How does a small protein hold on to a surface where greasy side chains lie among histidines, a glutamine and charged groups? It has to cover the nonpolar atoms without leaving polar ones cut off from both water and a partner. That is the problem posed here to a nanobody by an N-acetyltransferase domain-containing protein, at a site built mostly of strands.

The target sequence is: MTEYKDSLAESFKAGVTTVRNDKFHRYELHVDGELAVISQFLDKPGHIDFIHTETKPQFNGQGLAKVLAHFALDDVVASGKRIIPHCPYIAAYLKKHEGYEQDVDWPAEMPVGEPDNE

The starting nanobody is: QVQLQESGGGLVQPGGSLRLSCAASGSISSMFSMGWYRQDPGKGRELVALIYIGGVTEYAGSVKGRFTISRDNAKNTVYLEMSSLKPEDTAVYYCNADLNGISTPPQDFWGQGTQVTVSS

Modelled complex:
């Protein structure tokens, strides 16, 4: 799995970096040094509460938000915290991708809204 | 540049209710949260309530169950419904807006404050 994941990540790696920014309370994806995607969160006891994901318009349609979601969710789980998906994009991602079911606490009412994009 | 206009403060008896409003204008495209802090004389500002983009809310423990924050996105206005008011709620209430978006650096904006006084 690691080798397949690394190979897949390598085909999407040209100029792409992902990072957690605790000062600004968000995960960030950069393309050639330019900020392209953010996923904003609240850092709660035992949980990371994802509240908003946003892609710059010129980077729409490239699957970058999906790359950031994968990085962010793996990072949260690795830190020993649980996921609250108030963000519509993260919620949709979790419904489409297996592997996080045991790490997610679904909110009682989901916020209304569209995912900001892919 | 964001401008915040507060209204709704005043004098009320214990057990009474007030509604505060804060309208935001200017460069608000990256607004992450809006809400209310309050300040007693000689002390720092403390959180009262915040509403984040997408509708998630946060309250200070001392006001949970008594205060409700809501937002009218069409007007870029937040409301604080305060009920069961106590003398301890007496303070200057400041509106806050935090911009933290992909297109702008994170930064805070504050209103000029509105006095709430709870007294017999």
């Amino acid at each position: 799995m690691t080798e397949y994941k690394d190979s897949l990540a390598e085909s999407f790696k040209a100029g792409v970096t992902t990072v957690r920014n605790d000062k600004f309370h968000r995960y960030e994806l950069h393309v050639d040094g330019e900020l392209a995607v953010i996923s904003q969160f609240l850092d709660k006891p035992g949980h990371i509460d994802f509240i908003h994901t946003e892609t710059k318009p010129q980077f729409n349609g490239q699957g970058l938000a999906k790359v950031l979601a994968h990085f962010a969710l793996d990072d949260v789980v690795a830190s020993g915290k649980r996921i609250i998906p108030h963000c519509p994009y993260i919620a949709a991602y979790l419904k489409k991708h297996e592997g996080y079911e045991q790490d997610v606490d679904w909110p009682a009412e989901m916020p209304v809204g569209e995912p900001d994009n892919e | 540049q964001v401008q915040l206009q507060e209204s709704g403060g005043g004098l009320v008896q214990p057990g009474g209710s007030l509604r505060l409003s804060c309208a935001a204008s200017g460069s608000i495209s990256s607004m992450f949260s809006m809400g209310w802090y309050r300040q007693d004389p000689g002390k720092g500002r403390e959180l009262v309530a915040l509403i984040y983009i997408g509708g998630v809310t946060e309250y200070a423990g001392s006001v949970k169950g008594r205060f409700t924050i809501s937002r009218d996105n069409a007007k870029n206005t937040v409301y604080l419904e305060m009920s069961s008011l106590k003398p301890e709620d007496t303070a200057v209430y400041y509106c806050n807006a935090d911009l933290n978006g992909i297109s702008t650096p994170p930064q805070d904006f504050w209103g000029q404050g509105t006095q709430v006084t709870v007294s017999s």

Residues are numbered sequentially along each chain, not by an antibody scheme. All structures here are computed, so read every effect on binding as a prediction rather than a measurement. Each variant mutates the binder and is compared with the baseline, the best design so far.

Problem: Should S103Y, in CDR3, be avoided?

Solution: No, it is predicted to boost binding. The binder's Ser103 has no steady partner, whereas tyrosine rests against target Lys56, and binder Pro105 now meets target Phe24. A broad ring can cover the hydrocarbon stem of a lysine, which may explain the gain. S103Y joins the baseline.

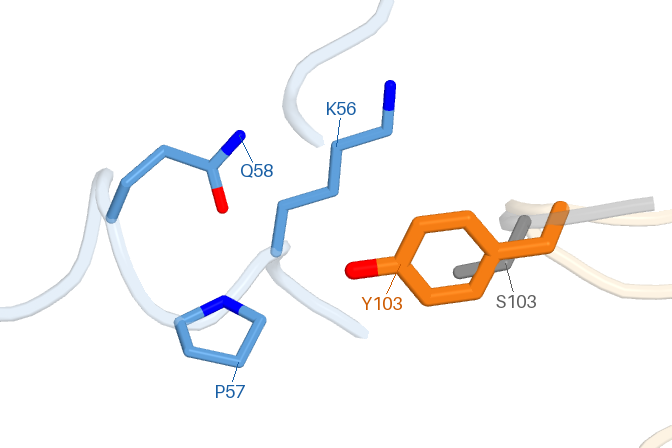
S103Y is shown with the old side chain gray, the new one orange, and target Lys56, Pro57 and Gln58 blue. These views use one predicted model apiece and draw its polar contacts as dashes; the text follows the consensus of the predictions, so the two can differ.

Problem: Would G54V+I102M hurt the binder's grip on the target?

Solution: Yes, predicted binding weakens greatly. In the baseline, Gly54 of CDR2 only grazes the target, while Ile102 of CDR3 nestles among target residues Leu35 to Ile38 and Glu54 to Lys56. The variant cannot be placed reliably, so no contacts reveal which mutation is responsible.

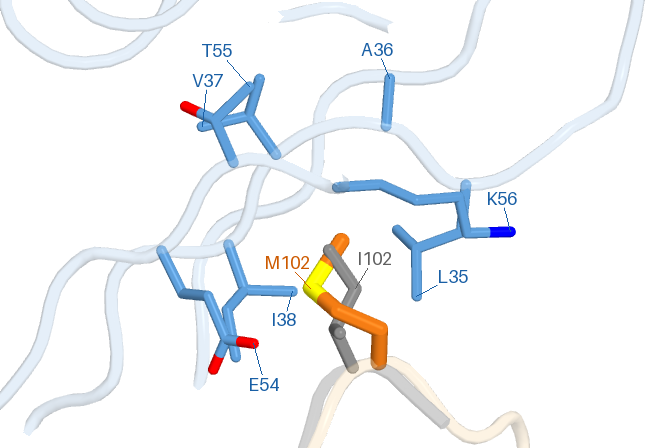
I102M is shown with target Leu35 to Ile38 and Glu54 to Lys56.

Problem: What verdict describes the effect of G54R+I102T on binding?

Solution: Decline, and the predicted fall is steep. Again no trustworthy pose emerges. Threonine offers less nonpolar surface than the binder's Ile102, and arginine adds bulk and charge where there was no side chain, so either could be at fault.

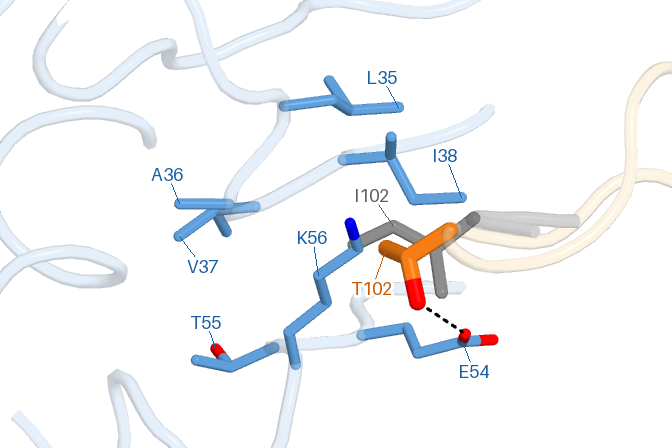
I102T is shown near target Leu35, Val37, Ile38 and Lys56.

Problem: Can you tell whether G54A+I102L damages the interface?

Solution: Yes, binding is expected to suffer badly. The binder's Ala54 gains contact with target Ile51 and His86, though its Val56 leaves Ile51. Leucine keeps all of isoleucine's target neighbors except Ala36. These modest changes do not explain so large a loss, although leucine's different branching may fit less well.

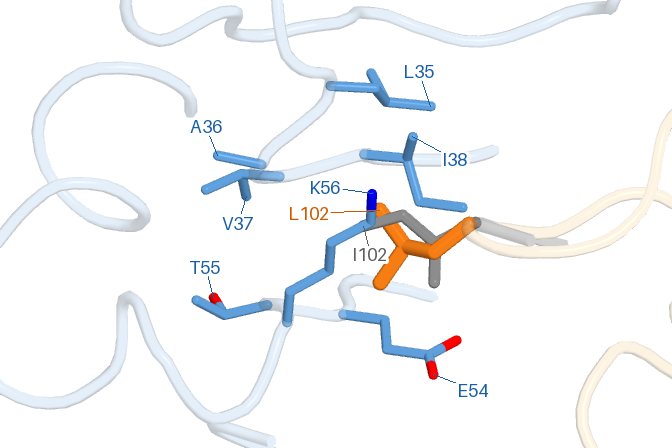
I102L is shown among target Leu35, Ala36, Val37 and Ile38.

Problem: Should I53R, in CDR2, be avoided?

Solution: No, modeled binding improves. Isoleucine touches only target His52. Arginine lies against target Ile51 and His52, hydrogen-bonds to Gln40 and His52, and forms a salt bridge with Glu54. Its long stem and charged tip seem suited to this mixed surface, even though binder Asn100 loses a hydrogen bond to target Arg26 and binder Ile102 loses some packing. I53R is carried forward.

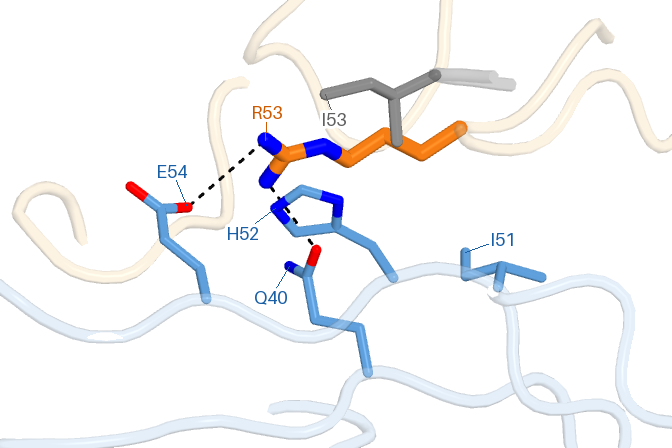
I53R is shown with target Gln40, Ile51, His52 and Glu54.

Problem: Would I102V loosen the binder's hold?

Solution: Yes, it is predicted to weaken binding sharply. Valine, one carbon smaller, still touches target Ile38, Glu54 and Lys56 but no longer reaches Leu35 or Val37. Contacts shift elsewhere too, but this single mutation suggests that filling the nonpolar patch matters.

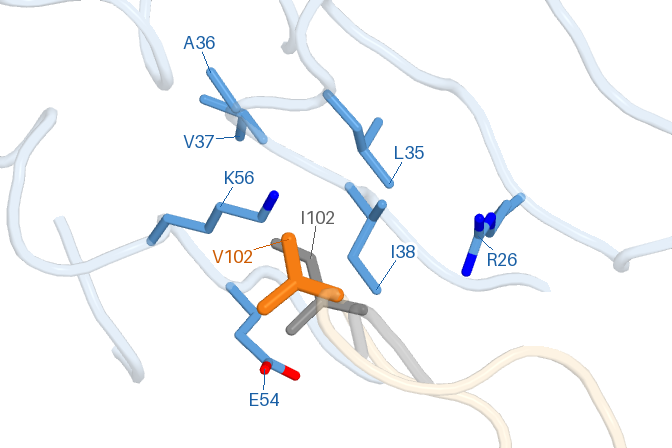
I102V is shown beside target Leu35, Val37, Ile38, Glu54 and Lys56.

Problem: What does Y103L do to binding?

Solution: Decline, by a wide predicted margin. Leucine still meets target Lys56, but binder Pro105 loses the contact with target Phe24 that arrived with tyrosine. Merely touching the lysine appears insufficient, and the ring may also help position the loop.

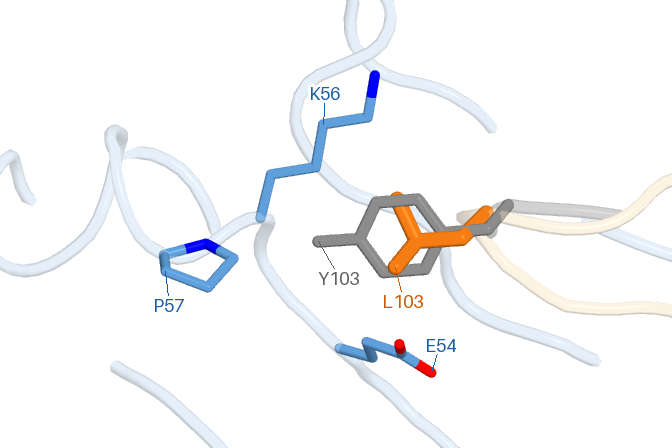
Y103L is shown with target Glu54, Lys56 and Pro57.

Problem: Does G101S+I102V, a pair in CDR3, damage the interface?

Solution: Yes, predicted binding suffers. Serine keeps glycine's backbone hydrogen bond to target Arg26. Valine this time retains isoleucine's partners and adds a backbone hydrogen bond to target Glu54, so the contacts do not account for the drop. The loss is milder than with I102V alone, hinting that serine helps.

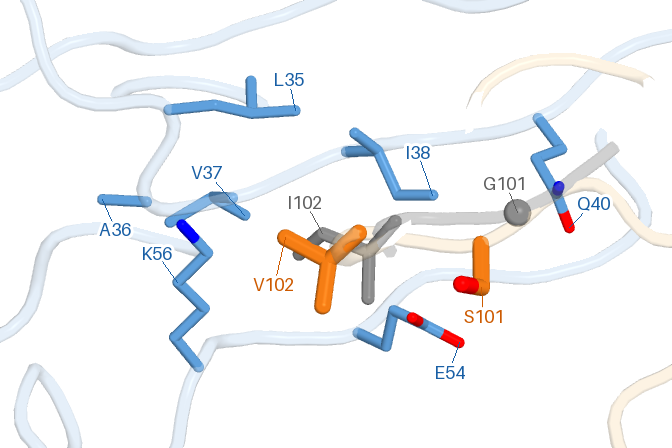
G101S+I102V is shown near target Leu35, Val37, Ile38, Gln40 and Glu54.

Problem: Should G54A+G101S be avoided?

Solution: No, the pair raises predicted binding. Where glycine only brushes target Ile51, alanine's methyl group settles against Ile51 and His86. The binder's Ser101 keeps the backbone bond to target Arg26, while its Arg53 gives up the salt bridge to target Glu54. Replacing flexible glycines may also steady both loops, but this variant cannot divide the credit. Both mutations enter the baseline.

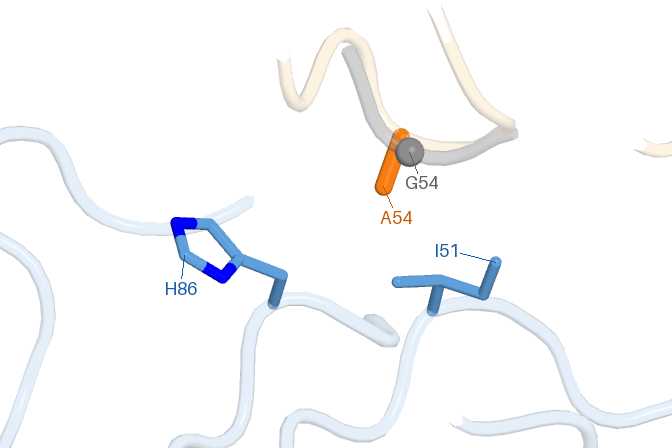
G54A is shown with target Ile51 and His86.

Problem: Would R53L hurt the binder's grip?

Solution: Yes, it is expected to weaken binding. Leucine still leans on target His52, but loses Ile51 and cannot make arginine's hydrogen bonds to Gln40 and His52. A purely nonpolar side chain seems to leave this spot's polar groups unused.

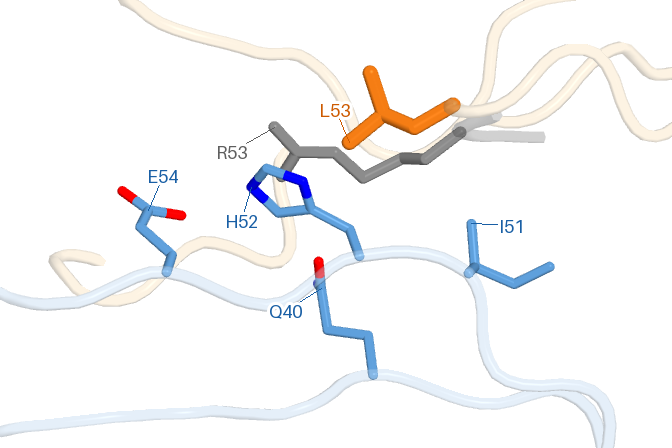
R53L is shown beside target Gln40, Ile51, His52 and Glu54.

Problem: Which verdict sums up R53I+S101G for binding?

Solution: Decline, and a large one in the prediction. Restoring these starting residues removes arginine's hydrogen bonds, and binder Ala54 parts from target His86. Glycine keeps the backbone bond to target Arg26, so any cost of losing serine probably lies in loop shape or flexibility.

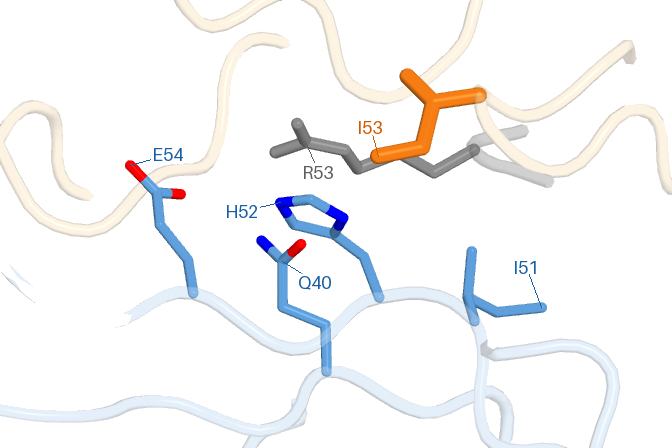
R53I is shown with target Gln40, Ile51, His52 and Glu54.

Problem: Can you tell whether F32W+P106R, in CDR1 and CDR3, harms the interface?

Solution: Yes, computed binding suffers heavily. Tryptophan keeps phenylalanine's contacts with target His25, Gln40 and Leu42 but loses Ile51. Arginine stays against target Phe24, as proline does, and adds a hydrogen bond to His25. The larger ring may fit poorly, or the loop may miss proline's rigidity, but the two effects cannot be separated.

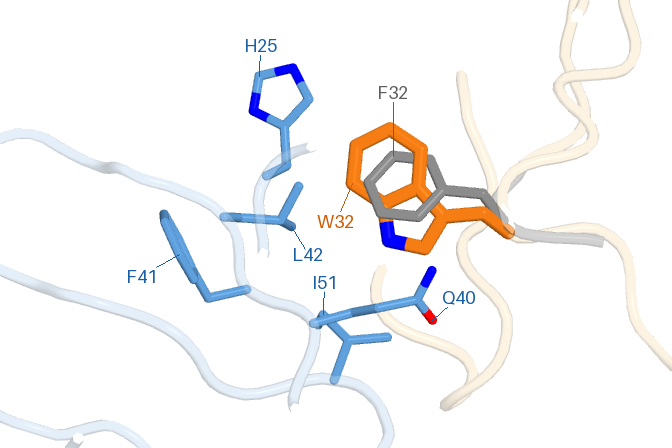
F32W is shown among target His25, Gln40, Leu42 and Ile51.

Problem: Should I102L+Y103E be avoided?

Solution: Yes, predicted binding drops. Leucine trades target Val37 for Thr55, and glutamate scarcely reaches target Lys56, which tyrosine covers. Opposite charges might seem a natural match, but no salt bridge appears in the model. Either mutation could contribute to the loss.

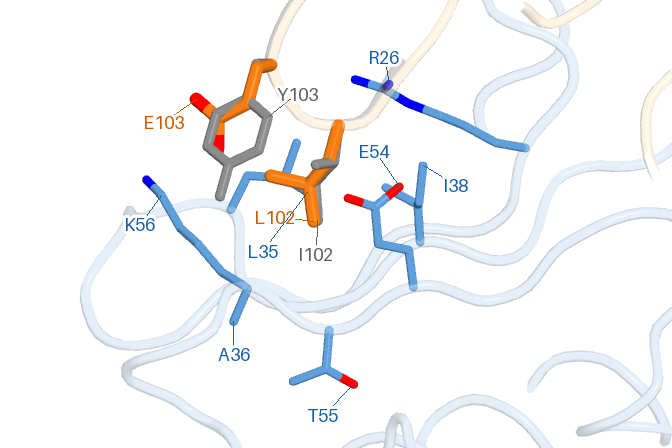
I102L+Y103E is shown near target Leu35, Ile38, Thr55 and Lys56.

Problem: Would R53I alone weaken the binder's hold?

Solution: Yes, modeled binding weakens. Like leucine, isoleucine touches only target His52 and forfeits arginine's hydrogen bonds. The loss is smaller than for R53I+S101G on the same baseline, which again suggests that binder Ser101 contributes something of its own.

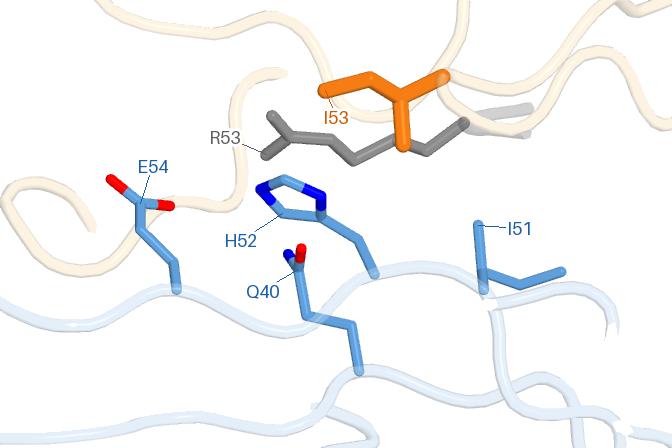
R53I is shown next to target Gln40, Ile51, His52 and Glu54.

Problem: How does binding respond to I102S+Y103I?

Solution: Decline, predicted to be severe. No dependable pose is found, so the explanation rests on chemistry. Small, polar serine is unlikely to replace isoleucine against target Leu35, Val37 and Ile38, and the ring that covers target Lys56 disappears at the same time.

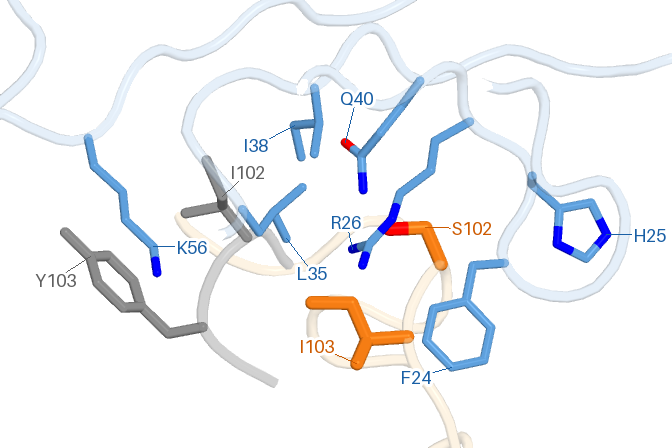
I102S+Y103I is overlaid on the baseline pose, with target Phe24, Arg26, Leu35, Ile38 and Lys56.

Problem: Does S101Q damage the interface?

Solution: Yes, binding is expected to suffer greatly. The residue keeps its backbone bond to target Arg26 and adds one to target Glu54, but the whole binder shifts. Its Phe32 leaves target His25 and Leu42, and its Arg53 leaves target Ile51. Despite new contacts elsewhere, glutamine is probably too large for this position.

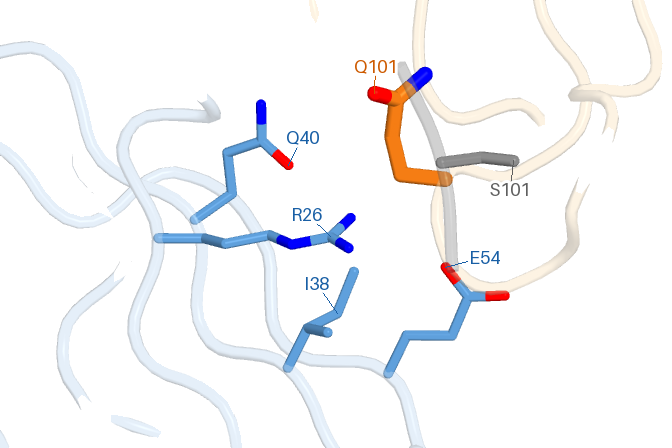
S101Q is shown with target Arg26, Ile38, Gln40 and Glu54.

Problem: Should Y52N+N100D, in CDR2 and CDR3, be avoided?

Solution: Yes, predicted binding falls steeply, and the variant has no credible pose. In the baseline, binder Tyr52 covers target Leu42 and Ile51, while binder Asn100 hydrogen-bonds to the backbone of target Phe24. Asparagine lacks tyrosine's broad surface, and aspartate's charged side chain cannot donate a hydrogen bond, so either loss could matter.

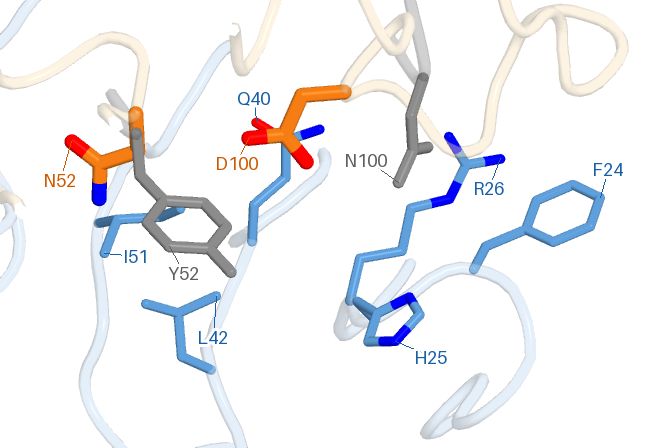
Y52N+N100D is overlaid on the baseline pose, with target Phe24, Arg26, Gln40, Leu42 and Ile51.

The best design overall carries I53R+G54A+G101S+S103Y. It is predicted to bind far better than the starting nanobody, and its interface is modeled with confidence.

Its sequence is: QVQLQESGGGLVQPGGSLRLSCAASGSISSMFSMGWYRQDPGKGRELVALIYRAGVTEYAGSVKGRFTISRDNAKNTVYLEMSSLKPEDTAVYYCNADLNSIYTPPQDFWGQGTQVTVSS

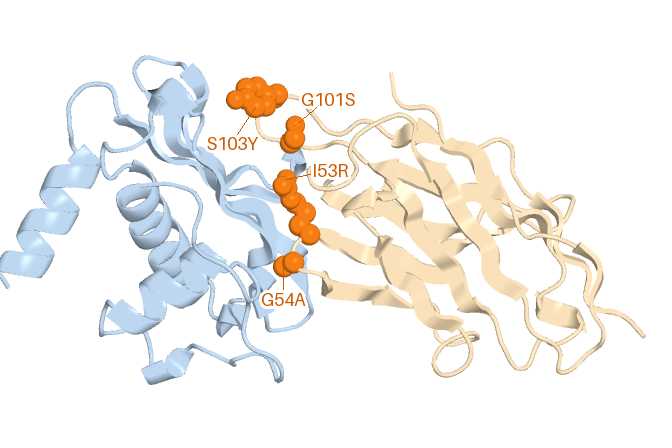
The final complex is shown with the target pale blue, the binder pale orange, and side chains that differ from the start as orange spheres.

The predictions favor a binder whose CDR3 sets isoleucine at 102 against target Leu35, Val37 and Ile38, and tyrosine at 103 against target Lys56. Binder position 101 does best with serine, small enough to preserve the pose while its backbone bonds to target Arg26. In CDR2, they favor arginine at 53, which both packs and hydrogen-bonds around target Gln40, Ile51 and His52. Alanine at 54 fits against target Ile51 and His86, though it is never tested alone.

The binder's Phe32, Tyr52, Asn100 and Pro106 also carry the interface and seem worth keeping, although the evidence comes only from paired mutations. The predictions argue against replacing Ile102, even with a close relative, and against aliphatic side chains at 53 or 103 or a long one at 101. This target appears to want closely fitting nonpolar shapes, with hydrogen-bond partners for the polar groups beside them.